The target was a PIN domain-containing protein from Streptomycetaceae.

Target sequence: MQRITTAYQDLRHPRRSFARTIARTGPYRDLVGELGSLAELVDDTDIDCDVCFSYLLEAAVPVLVRISMVGPYAVLARAGQDGRIELITGDRDCRSDLERSALHVLLRHQVMVLSADQLEHPVALDLPEIDRPTVHHALFSPEDGIRPW

Starting binder sequence: GFRLVRVKVEIAKPGRPGEGPVILRAYYAVDSPEALRAAAREQADRIKAVLAANPDYVPVIQSNDPEFKALVERLVRE

Here is the predicted structure of the unmutated complex.
């Protein structure tokens, strides 16, 4: 909650202007450079809808990396079968060297990779399009709650 | 192999895109041409539902996957 309050300032009338400021700062430039050394990296950031950086690592099984602009939190996921996207939260979840390397890059930069339970935890943030705001909405996608998983 | 498809659709009145557009976003994990077509049909159906309720609106489709974008555009016209 502290980082959410610091970023949004007014939890009843949250403003997302901090996101464009943080995007211009480039706080993860070195981290992103390391990810780009692992695989072809596509910047998929949607600054209009999200408060996170978003990257696709292209590989036989693609990897999605989203890094919050609110605090040092990330979502790490892989393309799964049956149209599902699967979260990677620790070494035991990794299925490839790319996934393991991406996880370790995030950890070396002291970015916490969140689990589904953590992401689904409720928050006191009044978002007009969201009935039940969660950590995921607040840290990554406050407008439409697009979930990779 | 596998593809990760991201799509964003803005559906709004022409000339007034800031007048509260309907935004549809999705991620699809796609491992075959059949899965790609199924995902495109799902998205096209979502767009058509919005257009049925808002006949003057126009969709703008963005995707990291050009084949997916083209499929959705074609299916929306059908």
């Amino acid at each position: 909650m502290q980082r959410i309050t610091t970023a949004y300032q007014d939890l009843r009338h949250p403003r997302r202007s901090f996101a464009r400021t943080i995007a211009r700062t480039g706080p993860y430039r070195d981290l992103v450079g390391e990810l780009g050394s692992l695989a072809e990296l596509v910047d998929d950031t949607d600054i209009d809808c999200d408060v996170c950086f978003s990257y696709l690592l292209e590989a036989a099984v693609p990897v999605l990396v989203r890094i919050s602009m609110v605090g040092p939190y990330a979502v790490l996921a892989r393309a799964g079968q049956d149209g599902r996207i699967e979260l990677i939260t620790g070494d035991r979840d990794c299925r490839s060297d790319l996934e393991r390397s991406a996880l370790h890059v995030l950890l070396r930069h002291q970015v916490m990779v969140l689990s589904a339970d953590q992401l689904e935890h409720p928050v006191a943030l009044d978002l007009p399009e969201i009935d039940r705001p969660t950590v995921h909405h607040a840290l990554f996608s406050p407008e439409d709650g697009i979930r990779p998983w | 192999g596998f593809r990760l498809v991201r799509v964003k659709v803005e559906i709004a009145k022409p000339g007034r895109p800031g007048e509260g557009p309907v935004i549809l976003r999705a991620y699809y994990a796609v491992d075959s041409p059949e899965a790609l077509r199924a995902a495109a049909r799902e998205q096209a159906d979502r767009i058509k539902a919005v257009l049925a309720a808002n006949p003057d609106y126009v969709p703008v489709i963005q995707s990291n996957d050009p084949e997916f974008k083209a499929l959705v555009e074609r299916l929306v016209r059908e």

All structures and binding outcomes described here were predicted by a model, not measured.

The first variant was L4F/K8R/I23Q. Binder L4 lay against target L56, P62, L64 and I85, K8 formed a salt bridge with target D46, and I23 grazed the target. Predicted affinity decreased. In a shifted pose, R8 added a bridge to target D50 and Q23 hydrogen-bonded to target E143, but F4 kept only L56 and P62. Poorer hydrophobic packing may have outweighed the polar gains.

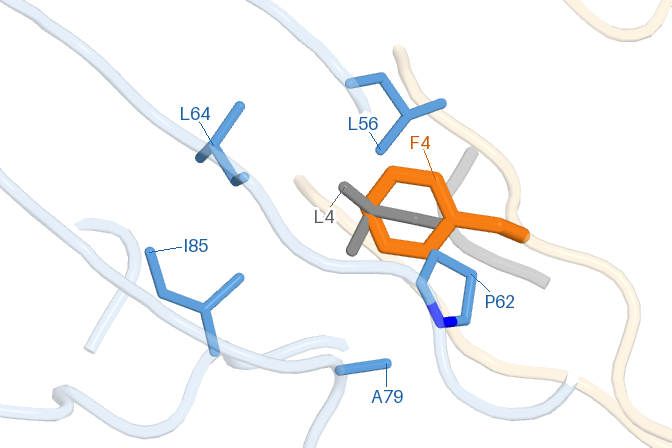
L4F, with the old side chain gray, the new one orange, and target L56, P62, L64, A79 and I85 blue. Dashes in these pictures mark polar contacts in a single prediction; the text goes by what most predictions agree on, which may be fewer bonds.

R3V/L4G, also made on the starting design, replaced the same leucine and an arginine that brushed target P62 and A79. The calculation disfavored it and found no reliable pose. Glycine probably left the hydrophobic patch uncovered, though R3V may have contributed.

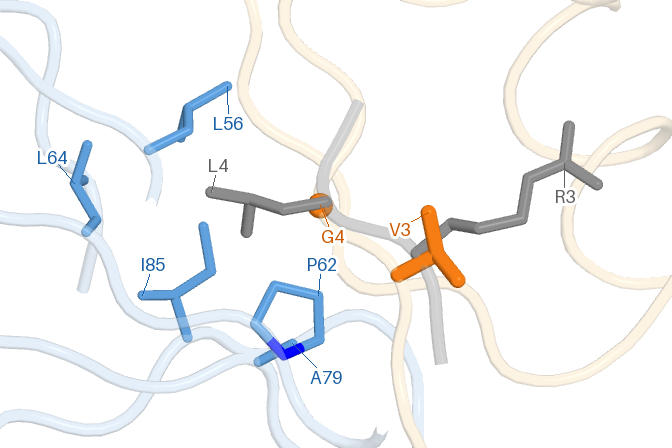
L4G and R3V laid onto the earlier pose, near target L56, P62, L64, A79 and I85.

F2S/Y27F/A29F altered three packing residues: F2 met target V61, G80 and Q81, Y27 met target L64, I85, I146 and P148, and A29 met target A79 and G83. By the model, this variant was less likely to bind. The binder moved, S2 made almost no contact, and F27 lost I146 and P148. F29 reached target P62, which apparently did not compensate.

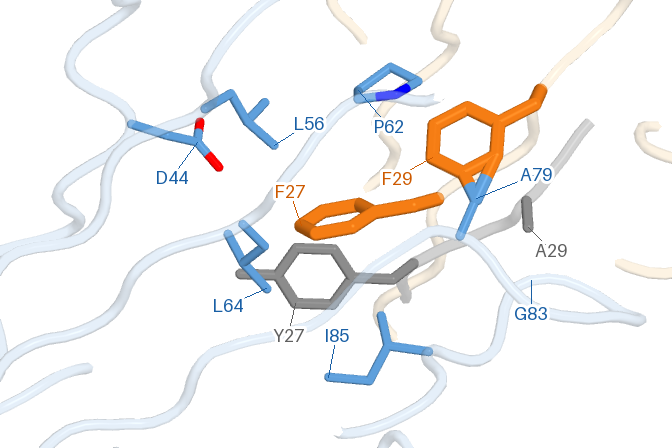
Y27F and A29F beside target D44, L56, P62, L64, A79, G83 and I85.

In G1E/R25W, the glycine had hardly touched the target, whereas R25 had bridged target D46, D50 and D144. The pair was predicted to weaken binding. E1 found no steady partner, and W25 settled against target H136, S141, R147 and P148 in an altered pose. Losing the salt bridges without adequate compensation was a plausible cause.

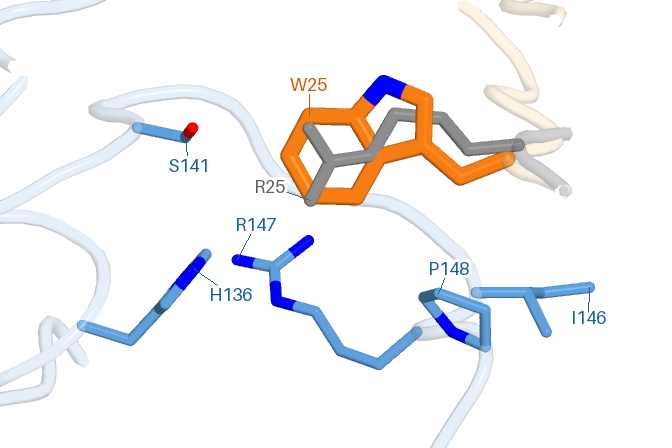
R25W near target H136, S141, I146, R147 and P148, with the old binder laid onto the new pose.

A29L enlarged the alanine resting on target A79 and G83. Predicted affinity fell. L29 reached target L56 and made a backbone hydrogen bond to G83, but binder L4 lost L56 and F2 lost target V61 and Q81. The extra bulk seemed to displace its neighbors.

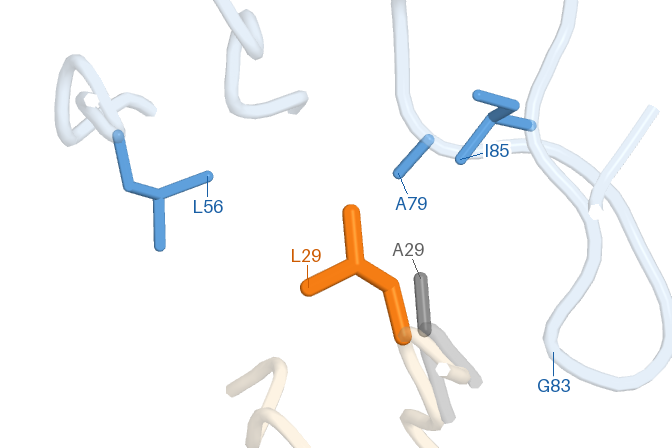
A29L near target L56, A79, G83 and I85, with the old binder laid onto the new pose.

R6Y replaced an arginine that formed a salt bridge with target D44. The calculation favored this variant, which became the template. Y6 hydrogen-bonded to target D46, suggesting that a neutral donor could serve this acidic edge in this pose, although the contacts did not explain its advantage.

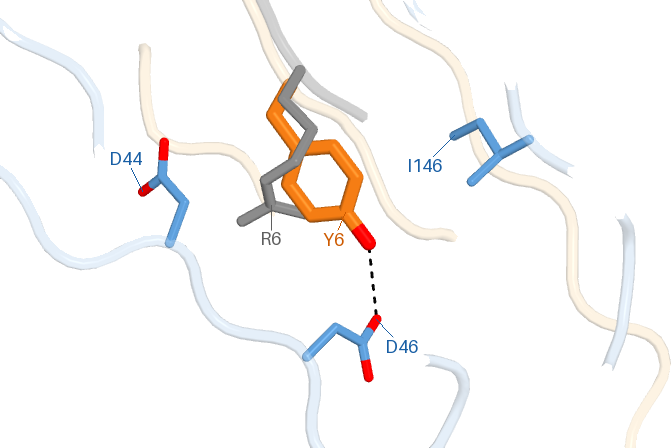
R6Y beside target D44, D46 and I146.

F2Y/R25Y/A26P came next. F2 covered target V61 and A79 to Q81, R25 held its salt bridges, and A26 skimmed target I146. Predicted affinity decreased sharply, and no dependable pose emerged. An added hydroxyl, a lost charge or a stiffened backbone could each have been responsible.

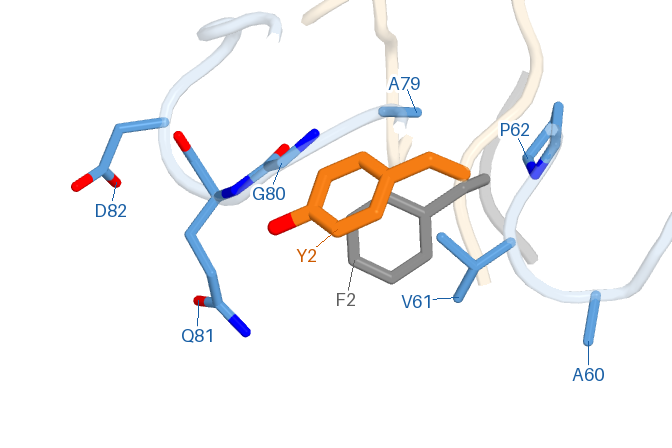
F2Y laid onto the earlier pose, near target A60 to P62 and A79 to D82.

K8S/Y27L/D31L changed the lysine paired with target D46, the tyrosine spanning target L64, I85, I146 and P148, and an aspartate just touching target D82. The variant was far less likely to bind, by the model, which could not place it confidently. Giving up a salt bridge and an aromatic surface together probably cost too much.

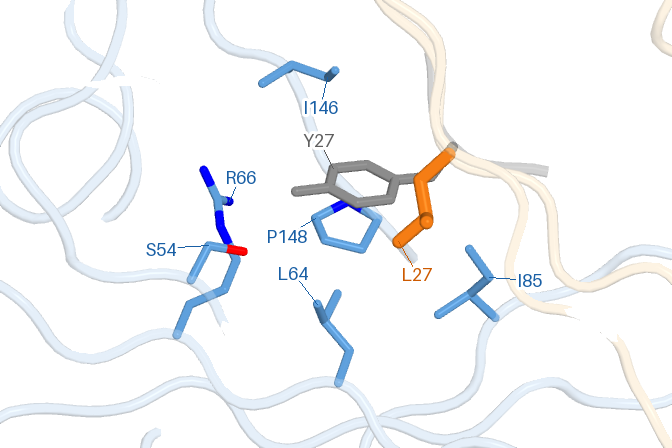
Y27L laid onto the earlier pose, near target S54, L64, R66, I85, I146 and P148.

F2Y/A26P revisited the phenylalanine on target V61 and the alanine near target I146, leaving R25 intact. It was strongly disfavored by the calculation and had no reliable pose. The earlier collapse therefore did not require R25Y, but these two replacements remained unseparated.

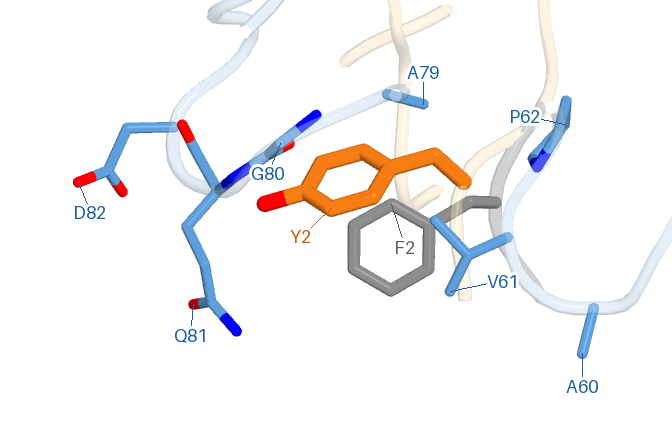
F2Y from this variant laid onto the earlier pose, near target A60 to P62 and A79 to D82.

Y6R/R25Y/A26P reverted the tyrosine bonded to target D46, and replaced both the salt-bridging R25 and the alanine near target I146. Predicted affinity increased, and this became the template. The pose shifted: R6 now bridged target D50 and E143 and hydrogen-bonded to S141, despite the like charge of target R66 nearby. Y25 made little contact, while P26 rested on target E143 and P148. R6 appeared to inherit the job of R25. Proline was evidently acceptable here, casting suspicion on F2Y in the earlier losses.

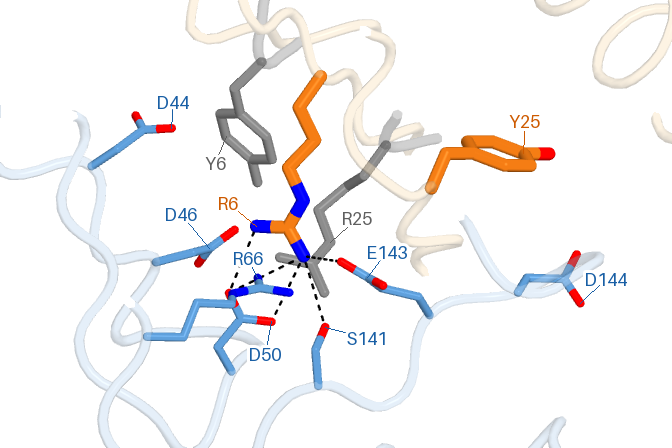
R25Y and Y6R among target D44, D46, D50, R66, S141, E143 and D144.

R6M then exchanged the arginine engaging target D50, S141 and E143 for a nonpolar chain. It was predicted to weaken binding greatly, and no confident placement remained. With R25 gone, the interface had probably come to depend on this charge.

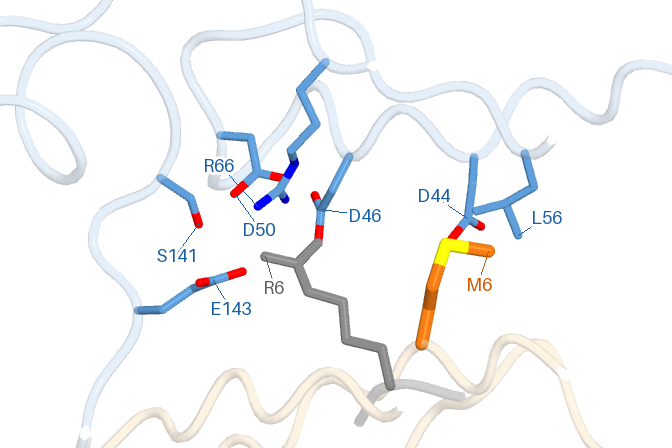
R6M laid onto the earlier pose, near target D44, D46, D50, L56, R66, S141 and E143.

L4I/R6Y altered the same arginine along with the leucine, which now sat on target L56, P62 and A79. Predicted affinity dropped steeply, without a reliable pose. Y6 had helped while R25 was present, but presumably could not replace the salt bridges now. The branching of isoleucine may also have hurt.

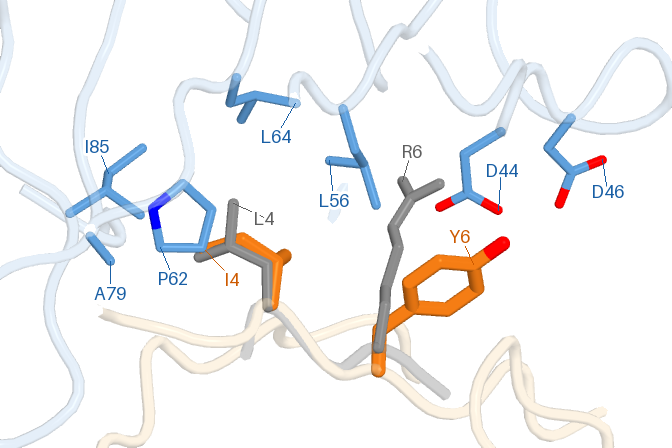
R6Y and L4I laid onto the earlier pose, near target D44, D46, L56, P62, L64, A79 and I85.

Y25R/Y27R/A29R introduced three arginines. Y25 had been peripheral, Y27 had hydrogen-bonded to target D44 and lain on L56, L64 and R66, and A29 had met target A79 and G83. The calculation heavily disfavored the variant and settled on no pose. Charges at 27 and 29 likely suited neither the hydrophobic surface nor the nearby target arginines.

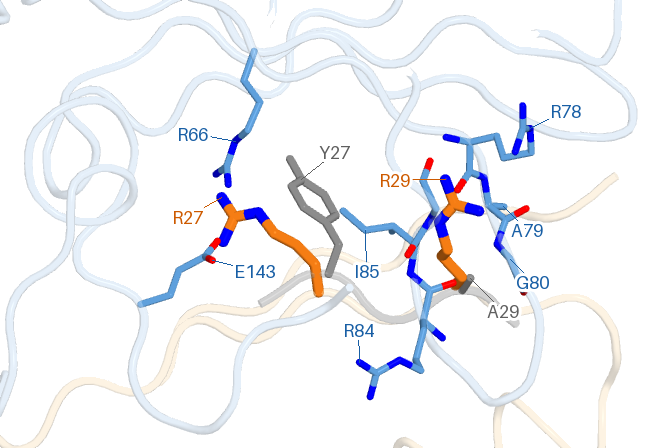
Y27R and A29R laid onto the earlier pose, near target R66, R78 to G80, R84 to E86 and E143.

L4V shortened the side chain on target L56, P62 and A79. This alone made binding far less likely, by the model, and left the pose uncertain. Together with the variants carrying phenylalanine, glycine and isoleucine, it suggested that the patch needed the reach and shape of leucine.

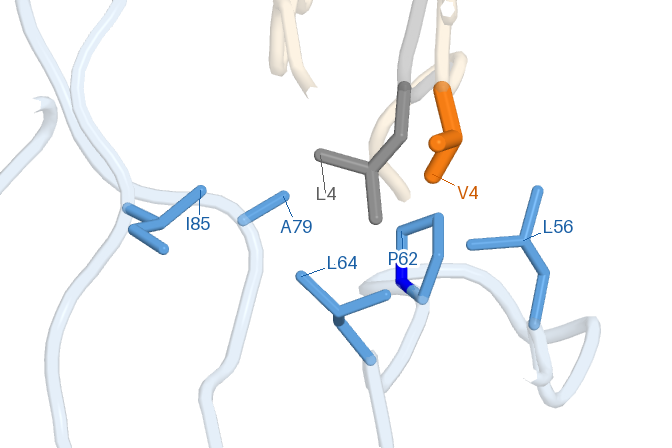
L4V laid onto the earlier pose, near target L56, P62, L64, A79 and I85.

In K8V/Y28R/A29H, K8 had contacted target D46 and C49, Y28 had grazed target G83, and A29 had fitted against G83 and A79. Predicted affinity decreased greatly, with no trustworthy pose. Loss of the D46 salt bridge and crowding at 29 were both plausible reasons.

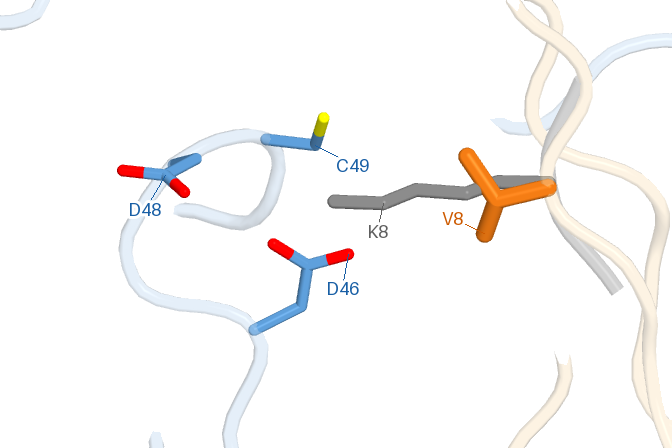
K8V laid onto the earlier pose, near target D46, D48 and C49.

R3V/P21H/Y27L changed an arginine with no steady contact, a proline barely reaching target E129, and the tyrosine on target D44, L56, L64 and R66. It was predicted to weaken binding severely and gave no convincing pose. Y27L, which removed both ring and hydroxyl, was the likeliest cause, though it was not tested alone.

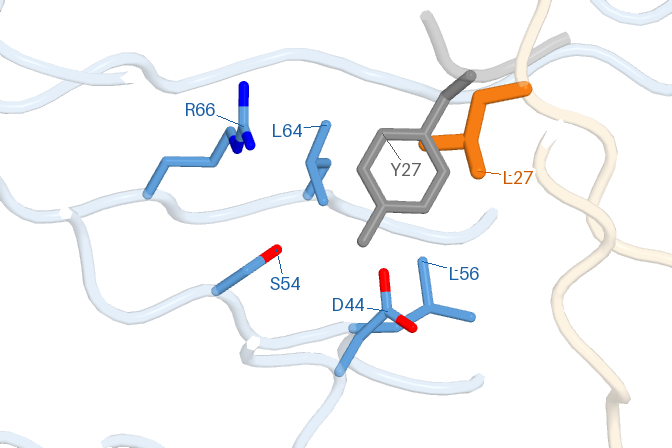
Y27L beside target D44, S54, L56, L64 and R66.

Q43I/Y57L replaced a helix residue and a loop residue, neither in steady contact with the target. Predicted affinity increased greatly, and the variant became the template. Neither new side chain engaged the target, but binder L4 regained target L64, Y25 and P26 packed against target I146, and P26 left E143. The effect was presumably indirect, perhaps through the binder's own fold, and could not be assigned to either replacement.

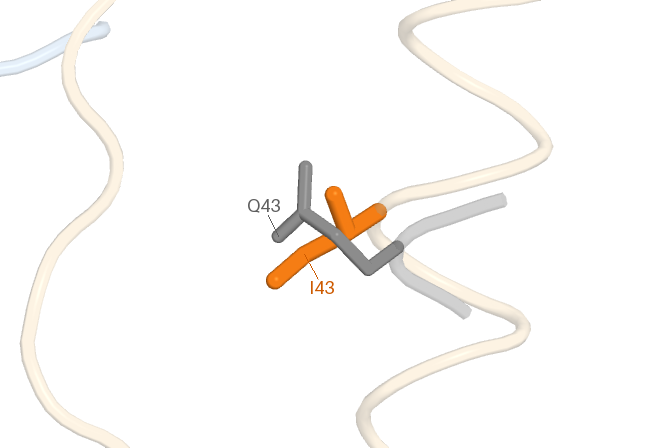
Q43I, with no target residue close enough to be drawn.

E42D/R46H changed two residues of the binder's helix: E42 formed a salt bridge with target R84, and R46 leaned on target I146. Predicted affinity was about unchanged, so the template was retained. The shorter D42 scarcely reached R84, and H46 met target G145 instead, suggesting that these contacts were secondary.

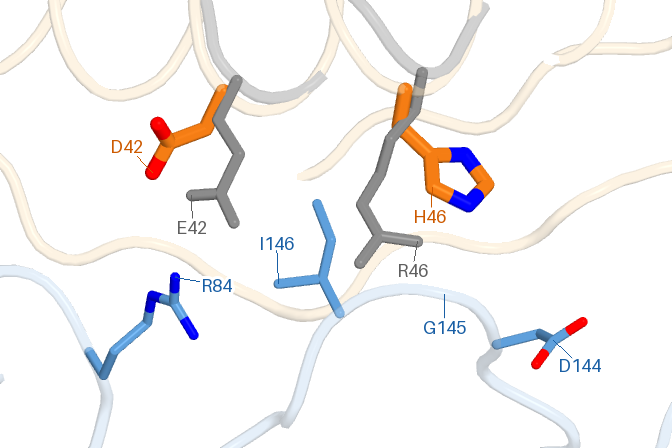
E42D and R46H beside target R84, D144, G145 and I146.

The best design overall carried R25Y/A26P/Q43I/Y57L, with position 6 back at arginine. It had a confidently modelled interface and was far more likely to bind than the start, by the model.

Final binder sequence: GFRLVRVKVEIAKPGRPGEGPVILYPYYAVDSPEALRAAAREIADRIKAVLAANPDLVPVIQSNDPEFKALVERLVRE

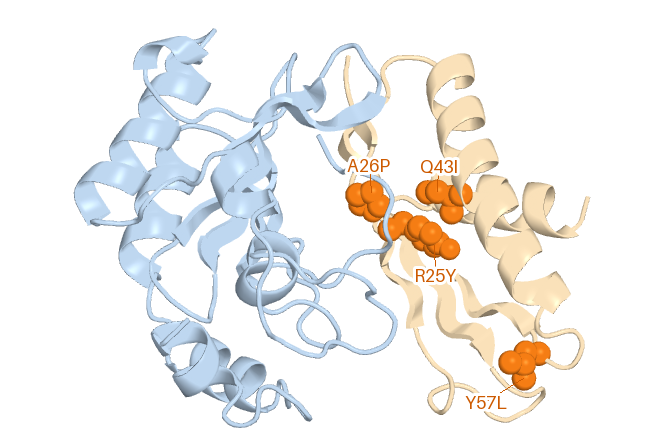
The final complex, with the target pale blue, the binder pale orange, and side chains differing from the start as orange spheres.

The predictions favored a closely fitted hydrophobic center. Binder position 4 wanted leucine against target L56, P62, L64 and A79, and position 29 a small side chain such as alanine against target A79 and G83. Phenylalanine at 2, over target V61 and A79 to Q81, and tyrosine at 27, covering target L56 and L64 while bonding to D44, also appeared worth keeping, although neither was changed alone.

At the target's acidic edge, the calculations favored arginine reaching D50, supplied by binder position 6 in the final pose, and lysine at 8 paired with target D46. Y25 and P26 added packing around target I146 and P148, and I43 with L57 helped without direct contact. The predictions argued against reshaping L4, enlarging A29, placing positive charge on the hydrophobic center, or neutralizing R6 once R25 was gone.